# Binding an SCP2 domain with an antibody Fv

How can an antibody hold a surface that mixes greasy side chains, charged groups and exposed backbone? Nonpolar groups favor burial, but polar groups give up water readily only when a suitable partner replaces it. This site on an SCP2 domain-containing protein from Oceanospirillaceae poses both problems.

Target sequence: MKKALNNPVGRTLLRGLLKLNAKRYQLKNKNDNEVSEMADLNAIFTEMKSRFNADAAAGTDAVFQYEISDGGEWYVSVQDGGCEVAEGNSGDATVTLRMDSATLEEVMSGETDGMQAFMTGRIQADGDIMLATKLAALFPVA

Starting Fv: VH: QVQLVQSGAEVKKPGASVKVSCKAFGYTFTDSMMHWVRQAPGQGLEWVGWIWNPDGMTRYAQKFQGRVTMTRDTSISTAYMELSRLRSDDTAVYYCARSPLKSSWYLDSWGQGTMVTVSS VL: DIQMTQSPSSVSASVGDRVTIACQASQYINNHLNWYQQRPGKAPQLLIYKASNLQSGVPSRFSGSGSGTDFTLTINSLQPEDFATYYCQQLYNNILTFGGGTKLEIK

In silico complex, binder last:
Amino acid sequence: MKKALNNPVGRTLLRGLLKLNAKRYQLKNKNDNEVSEMADLNAIFTEMKSRFNADAAAGTDAVFQYEISDGGEWYVSVQDGGCEVAEGNSGDATVTLRMDSATLEEVMSGETDGMQAFMTGRIQADGDIMLATKLAALFPVA
Amino acid sequence: QVQLVQSGAEVKKPGASVKVSCKAFGYTFTDSMMHWVRQAPGQGLEWVGWIWNPDGMTRYAQKFQGRVTMTRDTSISTAYMELSRLRSDDTAVYYCARSPLKSSWYLDSWGQGTMVTVSS
Amino acid sequence: DIQMTQSPSSVSASVGDRVTIACQASQYINNHLNWYQQRPGKAPQLLIYKASNLQSGVPSRFSGSGSGTDFTLTINSLQPEDFATYYCQQLYNNILTFGGGTKLEIK
């Protein structure tokens, strides 16, 4: 099935959703111009959950709160070697990450390194920042 | 008890470099980041940059980019700030200040300051 | 650009007075605003973190309030040791910016 492409589940889901929604804010130039596409956060966080590396989660109990400035709030709970992802605010985050949806997509796709995004201020981290550095191991880029 | 102890005052000529040290006591050094903040005589506080003590990542204020280097030696719990190509307007007291990694970005402990005087 | 406007630049007051100092961020910073006290010839000391939380050992006559872009530090019933310079500091995009300072002088 991968089919659709590489990074299989995430790219397939994202591509399909973009086609189905077509598009509220789509600037229509299919071939070579930038299309202004709104990220589908549900698809992105679903892909993140599918990447969960339980082996890397040993000894980690944490709630990662995502605040996506142009999209909404999502959280990722890592507990007992498992992972839960949900829309909304957890109320008990161990660390909070603020970024726009473009930054989230670029990190998920591997186009932008998450630590580099942190260093340049595209990702703001508050709370247990050391714990946030474990995200790359918990959710590796495919 | 958290304590930050800085190296002594320095007098430098324009064009030289200065390296200020900041030794940390009373906490696990790698559970923190270190900031450097300067204050010219009669002026306000100016953030210079931070270093992430666990792995040495740095971020500098744009004004200092290319002239400042922050390093640390985790084996002796010591942070360093080096400022090159000194000018007279670099005359200031330079402070190190700690920010714990498990909390917000507030500077909860400050060194005593190091006076750096740049004069011909 | 990232800016932190602090006012007034100085204020004269008497022991026992109430003083309010303001800081305004150029962009939304939620509650990522801290306050520091600097006595003459001394290093700054953390006073209030995350807009309203008193650092350990800070007297209860100090309080902080605000969120978003507008923040205040209030000192009730000034004491002789409170005559100092006060700085706010924001966090935005993982860099720090200080306000210009407010010098609190005895009247």

Binder residues carry HC or LC for the heavy or light chain, numbered sequentially along each, and residues without a chain label belong to the target. Its helices present M115, F118, M119, I129 and M130, its strands T96, R98, Q124 and D126, and a loop G127 and D128.

All structures and binding outcomes here are computer predictions, not measurements. Each design is made from, and compared with, the best so far, called the baseline.

## Design 1: HC D55N

With HC D55N, predicted affinity rises. The aspartate in CDR-H2 has no consistent partner, while the asparagine grazes M115, and HC W52 now packs against that methionine too. Removing a charge beside a nonpolar patch may let the loop settle closer. This design becomes the baseline.

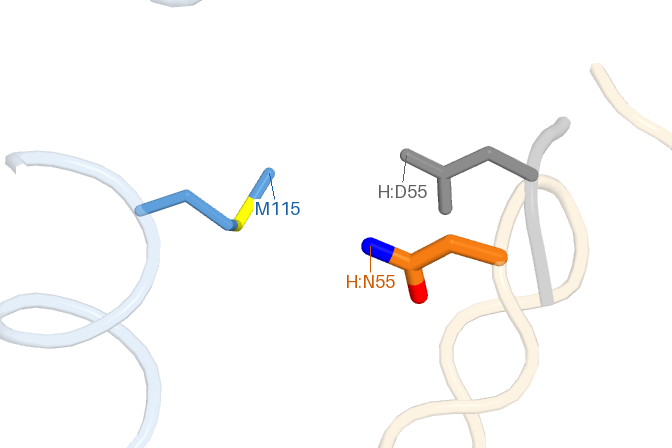
HC D55N beside target M115, with the old side chain in gray, the new in orange and the target residue in blue. The close-ups each come from a single predicted structure, whose polar contacts are dashed; the discussion ignores those that don't recur across predictions.

## Design 2: LC N94M

LC N94M is expected to reduce affinity sharply. The asparagine in CDR-L3 hydrogen-bonds to the backbone of F118, I123 and A125 and rests against F118 and Q124. With methionine, the Fv cannot be placed reliably. A thioether cannot reproduce an amide's hydrogen bonding, which probably explains the loss. The baseline stands.

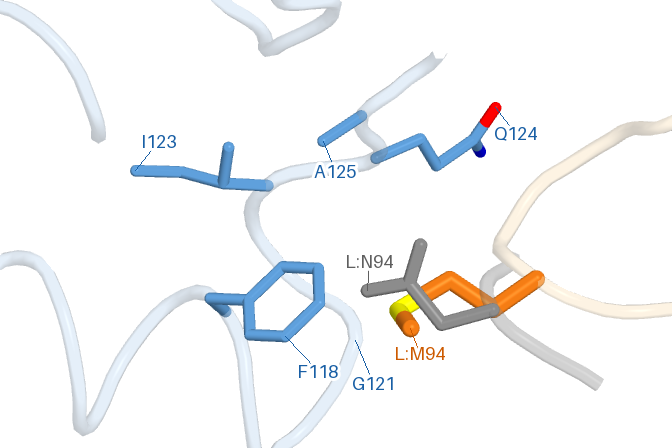
LC N94M among target F118, I123, Q124 and A125.

## Design 3: HC M57L

Computed binding is essentially unchanged by HC M57L. Methionine and leucine both lie against M119 from CDR-H2, suggesting that either medium-sized nonpolar side chain can supply this contact. The baseline keeps methionine.

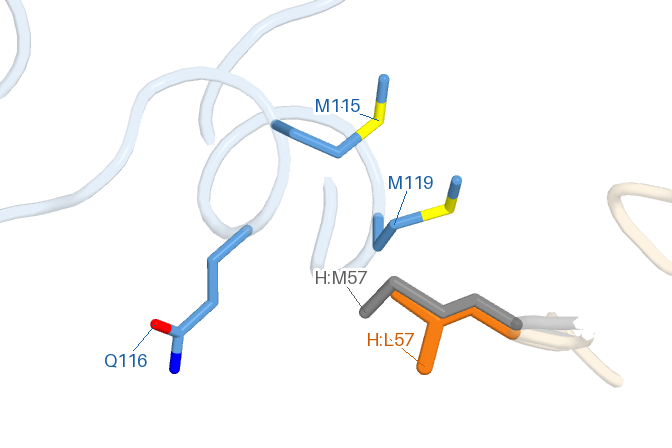
HC M57L near target M115, Q116 and M119.

## Design 4: HC W52I and LC Y92G

Combining HC W52I with LC Y92G makes the modelled interaction much weaker. In the baseline, HC W52 covers M115, F118 and I129, while LC Y92 only brushes Q124. The variant has no dependable pose. Lost aromatic surface and a more flexible CDR-L3 are both plausible causes, but the pairing cannot separate them. Neither change is kept.

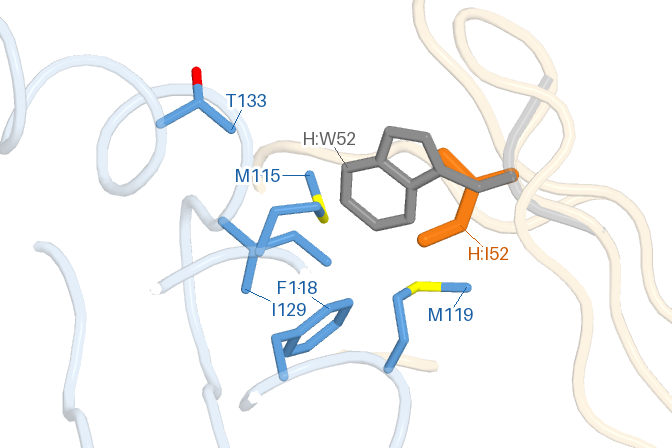
HC W52I overlaid on the baseline pose, near target M115, F118 and I129.

## Design 5: LC N94D

Predicted affinity falls steeply with LC N94D, and no reliable pose emerges. Aspartate has nearly the shape of asparagine, but it is charged and cannot donate hydrogen bonds to backbone carbonyls. Taken with the methionine result, this suggests that the backbone of F118, I123 and A125 calls for the amide itself. LC N94 stays.

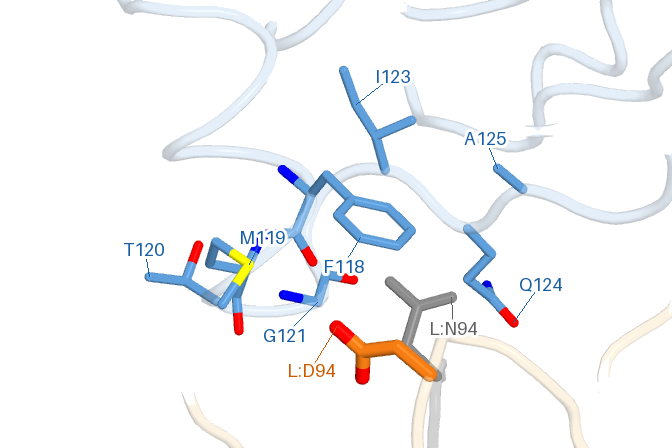
LC N94D overlaid on the baseline pose, with target F118, I123, Q124 and A125.

## Design 6: HC W52F and HC S103D

Together, HC W52F and HC S103D are expected to enhance affinity. The smaller ring still meets M115 and I129 but trades F118 for T133. In CDR-H3, HC D103 skims G127 just as serine does. Elsewhere, HC W105 loses its packing against D126, and LC N93 its backbone hydrogen bond to Q124. These contacts do not readily explain the gain, and neither change can take the credit alone. Both enter the baseline.

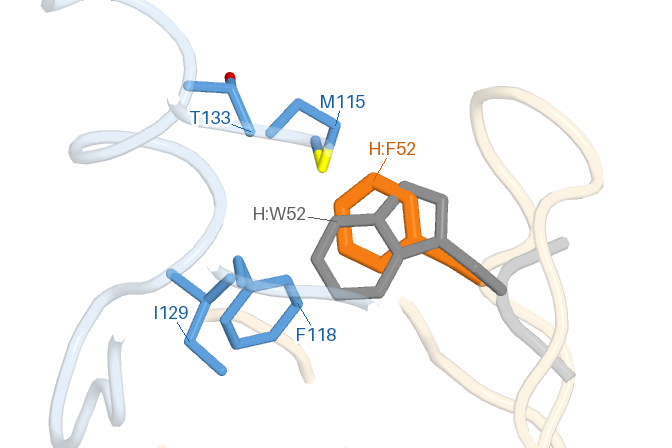
HC W52F with target M115, F118, I129 and T133.

## Design 7: HC K102S

Computed binding goes down with HC K102S. Lysine lightly touches G127 and D128, whereas serine only just reaches D128, and HC F52 loses contact with I129. A long, positive side chain may suit this acidic loop even without a salt bridge. Lysine is retained.

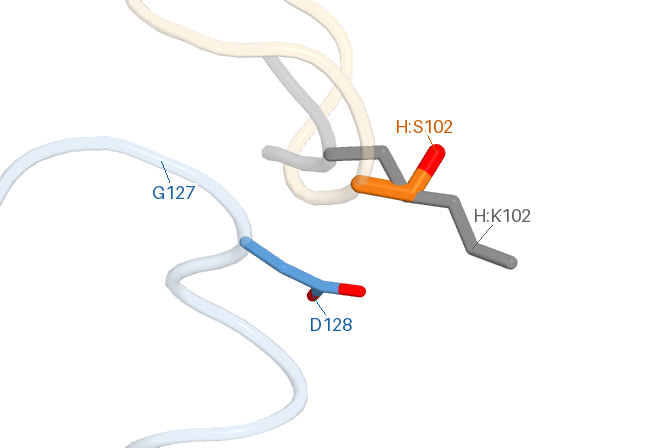
HC K102S beside target G127 and D128.

## Design 8: HC S104R

The modelled interaction gets weaker with HC S104R. Serine hydrogen-bonds to the G127 backbone and sits against I129, while arginine finds no lasting contact. A short hydroxyl side chain seems to fit this close approach, where arginine may have to point away. The change is dropped.

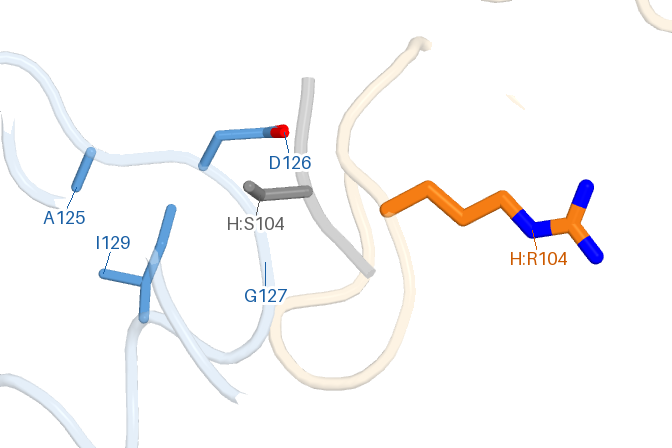
HC S104R near target A125, D126, G127 and I129.

## Design 9: LC H32R

With LC H32R, predicted affinity rises sharply. Histidine in CDR-L1 simply packs against D126. Arginine keeps that packing and adds a salt bridge to D126 and a hydrogen bond to T96. HC W105 also regains D126, although HC F52 and HC L101 lose packing with I129, and HC M57 with M115.

Arginine's reach and charged, hydrogen-donating tip probably account for the gain, apparently outweighing both those losses and the like charge of nearby R98. This design is the new baseline.

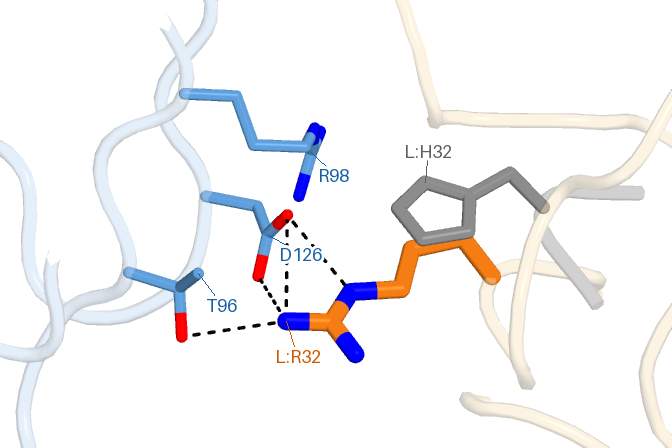
LC H32R with target T96, R98 and D126.

## Design 10: HC F52D

HC F52D sends computed binding far down. In the current baseline, phenylalanine nestles against M115, F118 and M119. Aspartate holds no steady contact, and the Fv adopts a different pose. Burying a carboxylate against these nonpolar groups would be costly, which may explain the move. The ring stays.

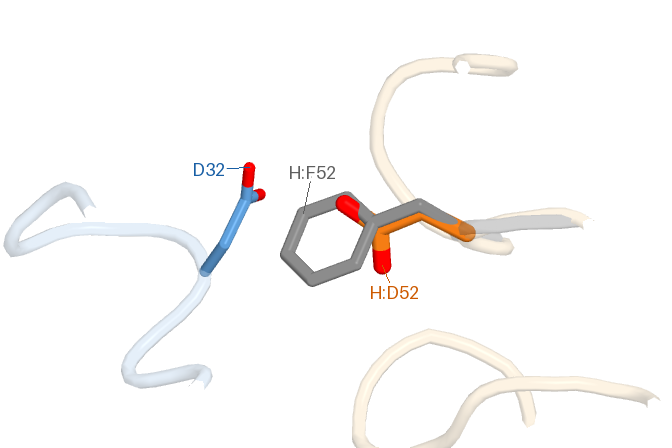
HC F52D with target D32, the baseline binder being overlaid on the new pose.

## Design 11: HC M57L and HC K102G

Pairing HC M57L with HC K102G is expected to reduce affinity greatly. The original side chains pack against M119 and D128, respectively, and the variant cannot be positioned with confidence. Because leucine is tolerated in design 3, suspicion falls on glycine, which removes a charge and may loosen CDR-H3. That comparison involves an older baseline, however, so the attribution is tentative. Neither change carries forward.

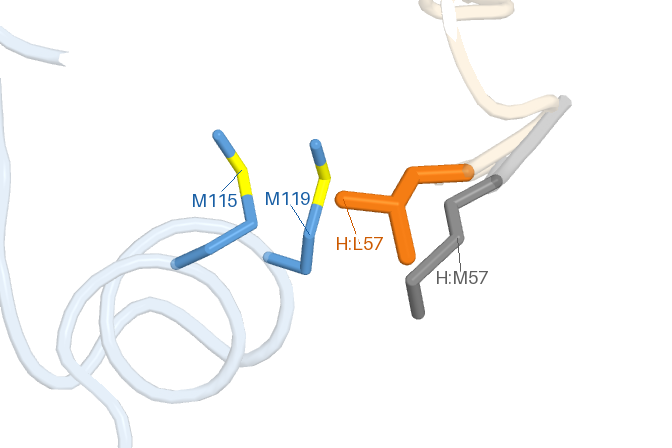
HC M57L overlaid on the baseline pose, beside target M115 and M119.

## Design 12: HC S104T and HC W105P

The modelled interaction gets far weaker with HC S104T plus HC W105P. Threonine still hydrogen-bonds to the G127 backbone, but the main-chain pairing with G127 disappears and its packing shifts from I129 to D126. Proline keeps only I129, giving up tryptophan's contacts with F118 and D126 and its hydrogen bond to the A125 backbone.

The disturbance spreads: LC K50 loses its salt bridge to D126, LC R32 its bond to T96, and HC K102 its packing with D128. New contacts from HC R59 to T120 and HC L101 to I129 evidently do not compensate. Proline's small ring and constrained backbone are plausible causes, though its effect is not isolated. The baseline holds.

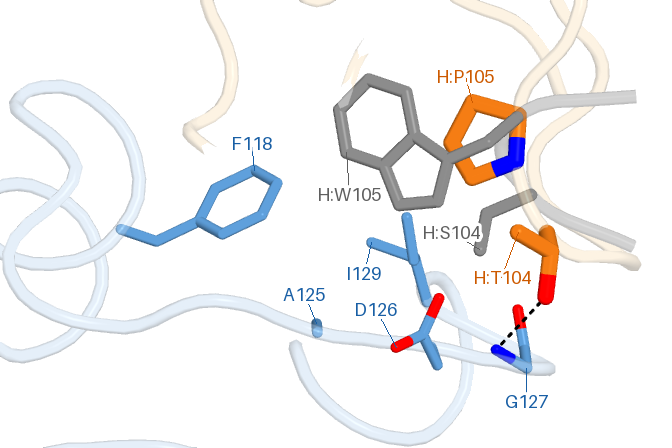
HC S104T and HC W105P with target F118, A125, D126, G127 and I129.

## Design 13: LC R32Y

Predicted affinity falls a long way with LC R32Y. Tyrosine lies against D126 but forms neither the salt bridge nor the hydrogen bond to T96. Packing is also lost between HC K102 and D128 and between HC W105 and D126. Histidine and tyrosine thus point to the same inference: covering this carboxylate is worth less than pairing with its charge. Arginine remains.

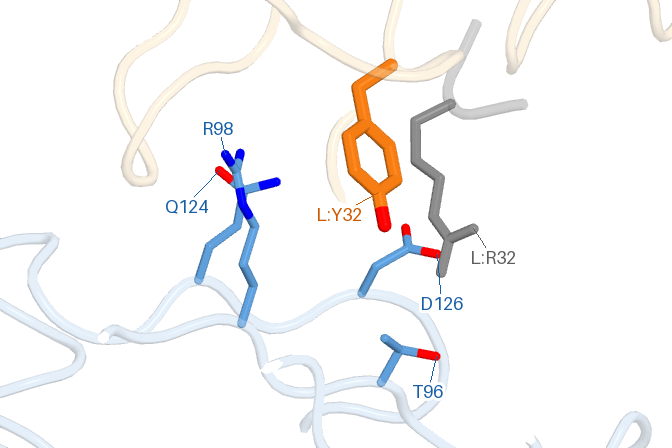
LC R32Y among target T96, R98, Q124 and D126.

## Design 14: LC N93R

Computed binding drops steeply with LC N93R. Asparagine makes only glancing contact with R98 and Q124. Arginine packs against Q124, while HC F52 gains I129 and T133 and HC M57 gains M115. However, LC R32 loses its bond to T96 and its packing with D126, and the LC K50 salt bridge breaks. The bulky cation may shift the Fv, exchanging valuable polar contacts for less useful packing. It is not kept.

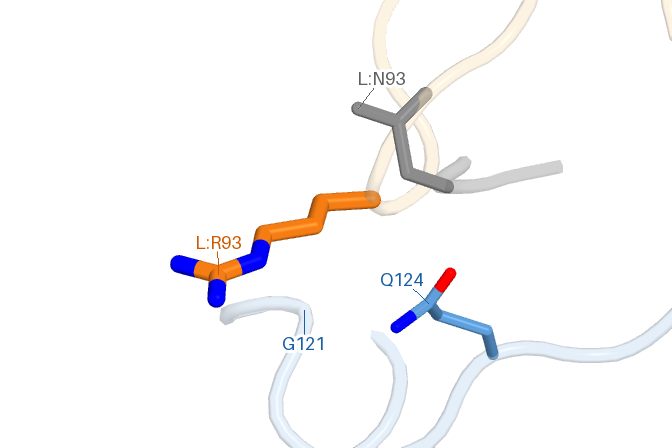
LC N93R beside target G121 and Q124.

## Design 15: HC K102N

HC K102N is expected to cause a large loss of affinity. Lysine rests against D128 in this baseline, whereas asparagine merely brushes G127 and D128. Like serine and glycine, it is shorter and uncharged, so reach, positive charge or both probably matter. The baseline keeps lysine.

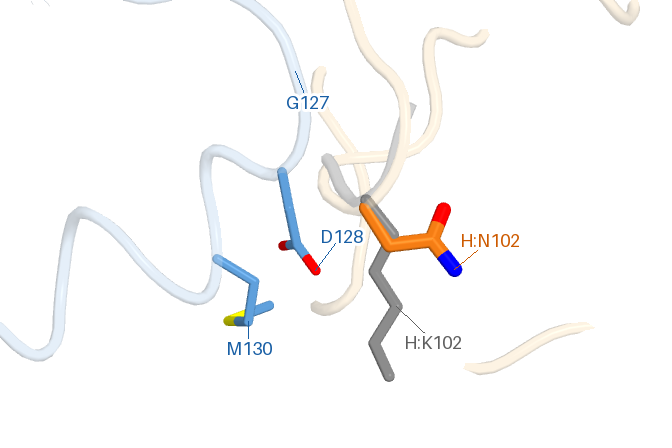
HC K102N near target G127, D128 and M130.

## Design 16: HC D103G and LC N93S

With HC D103G and LC N93S, the modelled interaction gets weaker. Before and after, HC position 103 grazes G127, and LC position 93 grazes R98 and Q124. The contacts do not explain the decline or show which change is responsible. Both are set aside.

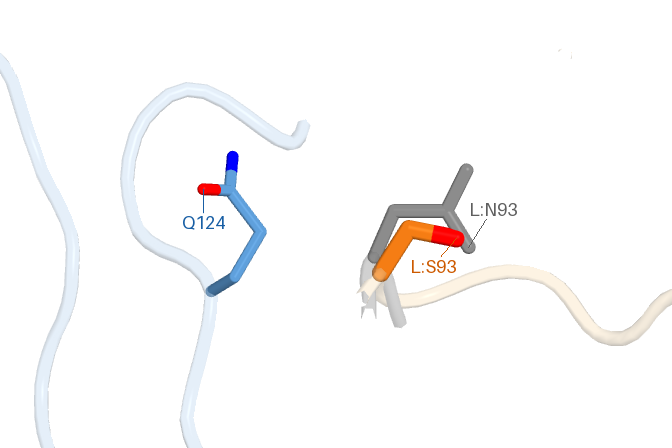
LC N93S beside target Q124.

## Design 17: HC R59N

Predicted affinity falls heavily with HC R59N. Arginine in CDR-H2 skirts M119, T120 and G121, while asparagine retains only a faint touch on M119. Such light contacts hardly account for so large an effect, although lost reach or longer-range electrostatics could contribute. Arginine is retained.

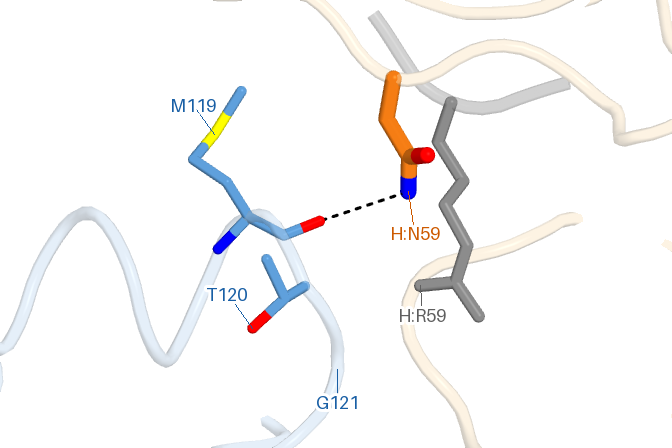
HC R59N with target M119, T120 and G121.

## The best-ranked design

Design 9 ranks highest, with predicted affinity far above that of the start. It carries HC W52F, HC D55N, HC S103D and LC H32R.

Its sequence: VH: QVQLVQSGAEVKKPGASVKVSCKAFGYTFTDSMMHWVRQAPGQGLEWVGWIFNPNGMTRYAQKFQGRVTMTRDTSISTAYMELSRLRSDDTAVYYCARSPLKDSWYLDSWGQGTMVTVSS VL: DIQMTQSPSSVSASVGDRVTIACQASQYINNRLNWYQQRPGKAPQLLIYKASNLQSGVPSRFSGSGSGTDFTLTINSLQPEDFATYYCQQLYNNILTFGGGTKLEIK

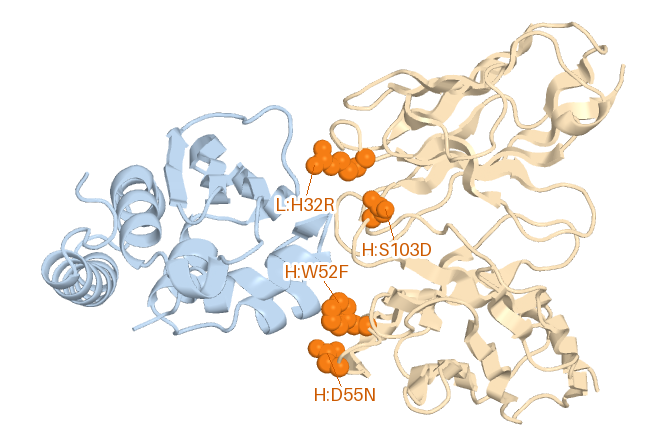
The whole complex, with the target in pale blue, the binder in pale orange and the side chains that differ from the start as orange spheres.

## What this target wants from a binder

Around the acidic residues, the predictions favor long, positive side chains. LC R32 and LC K50 pair with D126, LC R32 also reaches T96, and HC K102 lies against D128. Placement matters, since arginine at HC 104 or LC 93 lowers computed binding.

Along the exposed backbone, they favor well-fitted hydrogen-bonding groups: the LC N94 amide for F118, I123 and A125, the small HC S104 hydroxyl for G127, and the HC W105 indole for A125. HC L101 adds a main-chain bond to I129.

Over the helical patch, they favor nonpolar cover. Aromatic HC F52 meets M115, F118 and M119, HC W105 spans F118 and I129, and HC W50 and HC M57 rest on M119. Leucine is tolerated at HC 57 as a single change. At the rim, neutral asparagine is preferred to aspartate at HC 55, and arginine to asparagine at HC 59.

The predictions argue against putting a carboxylate on the nonpolar patch, replacing the LC N94 amide, shortening HC K102, or assuming that a residue in light contact is free to vary.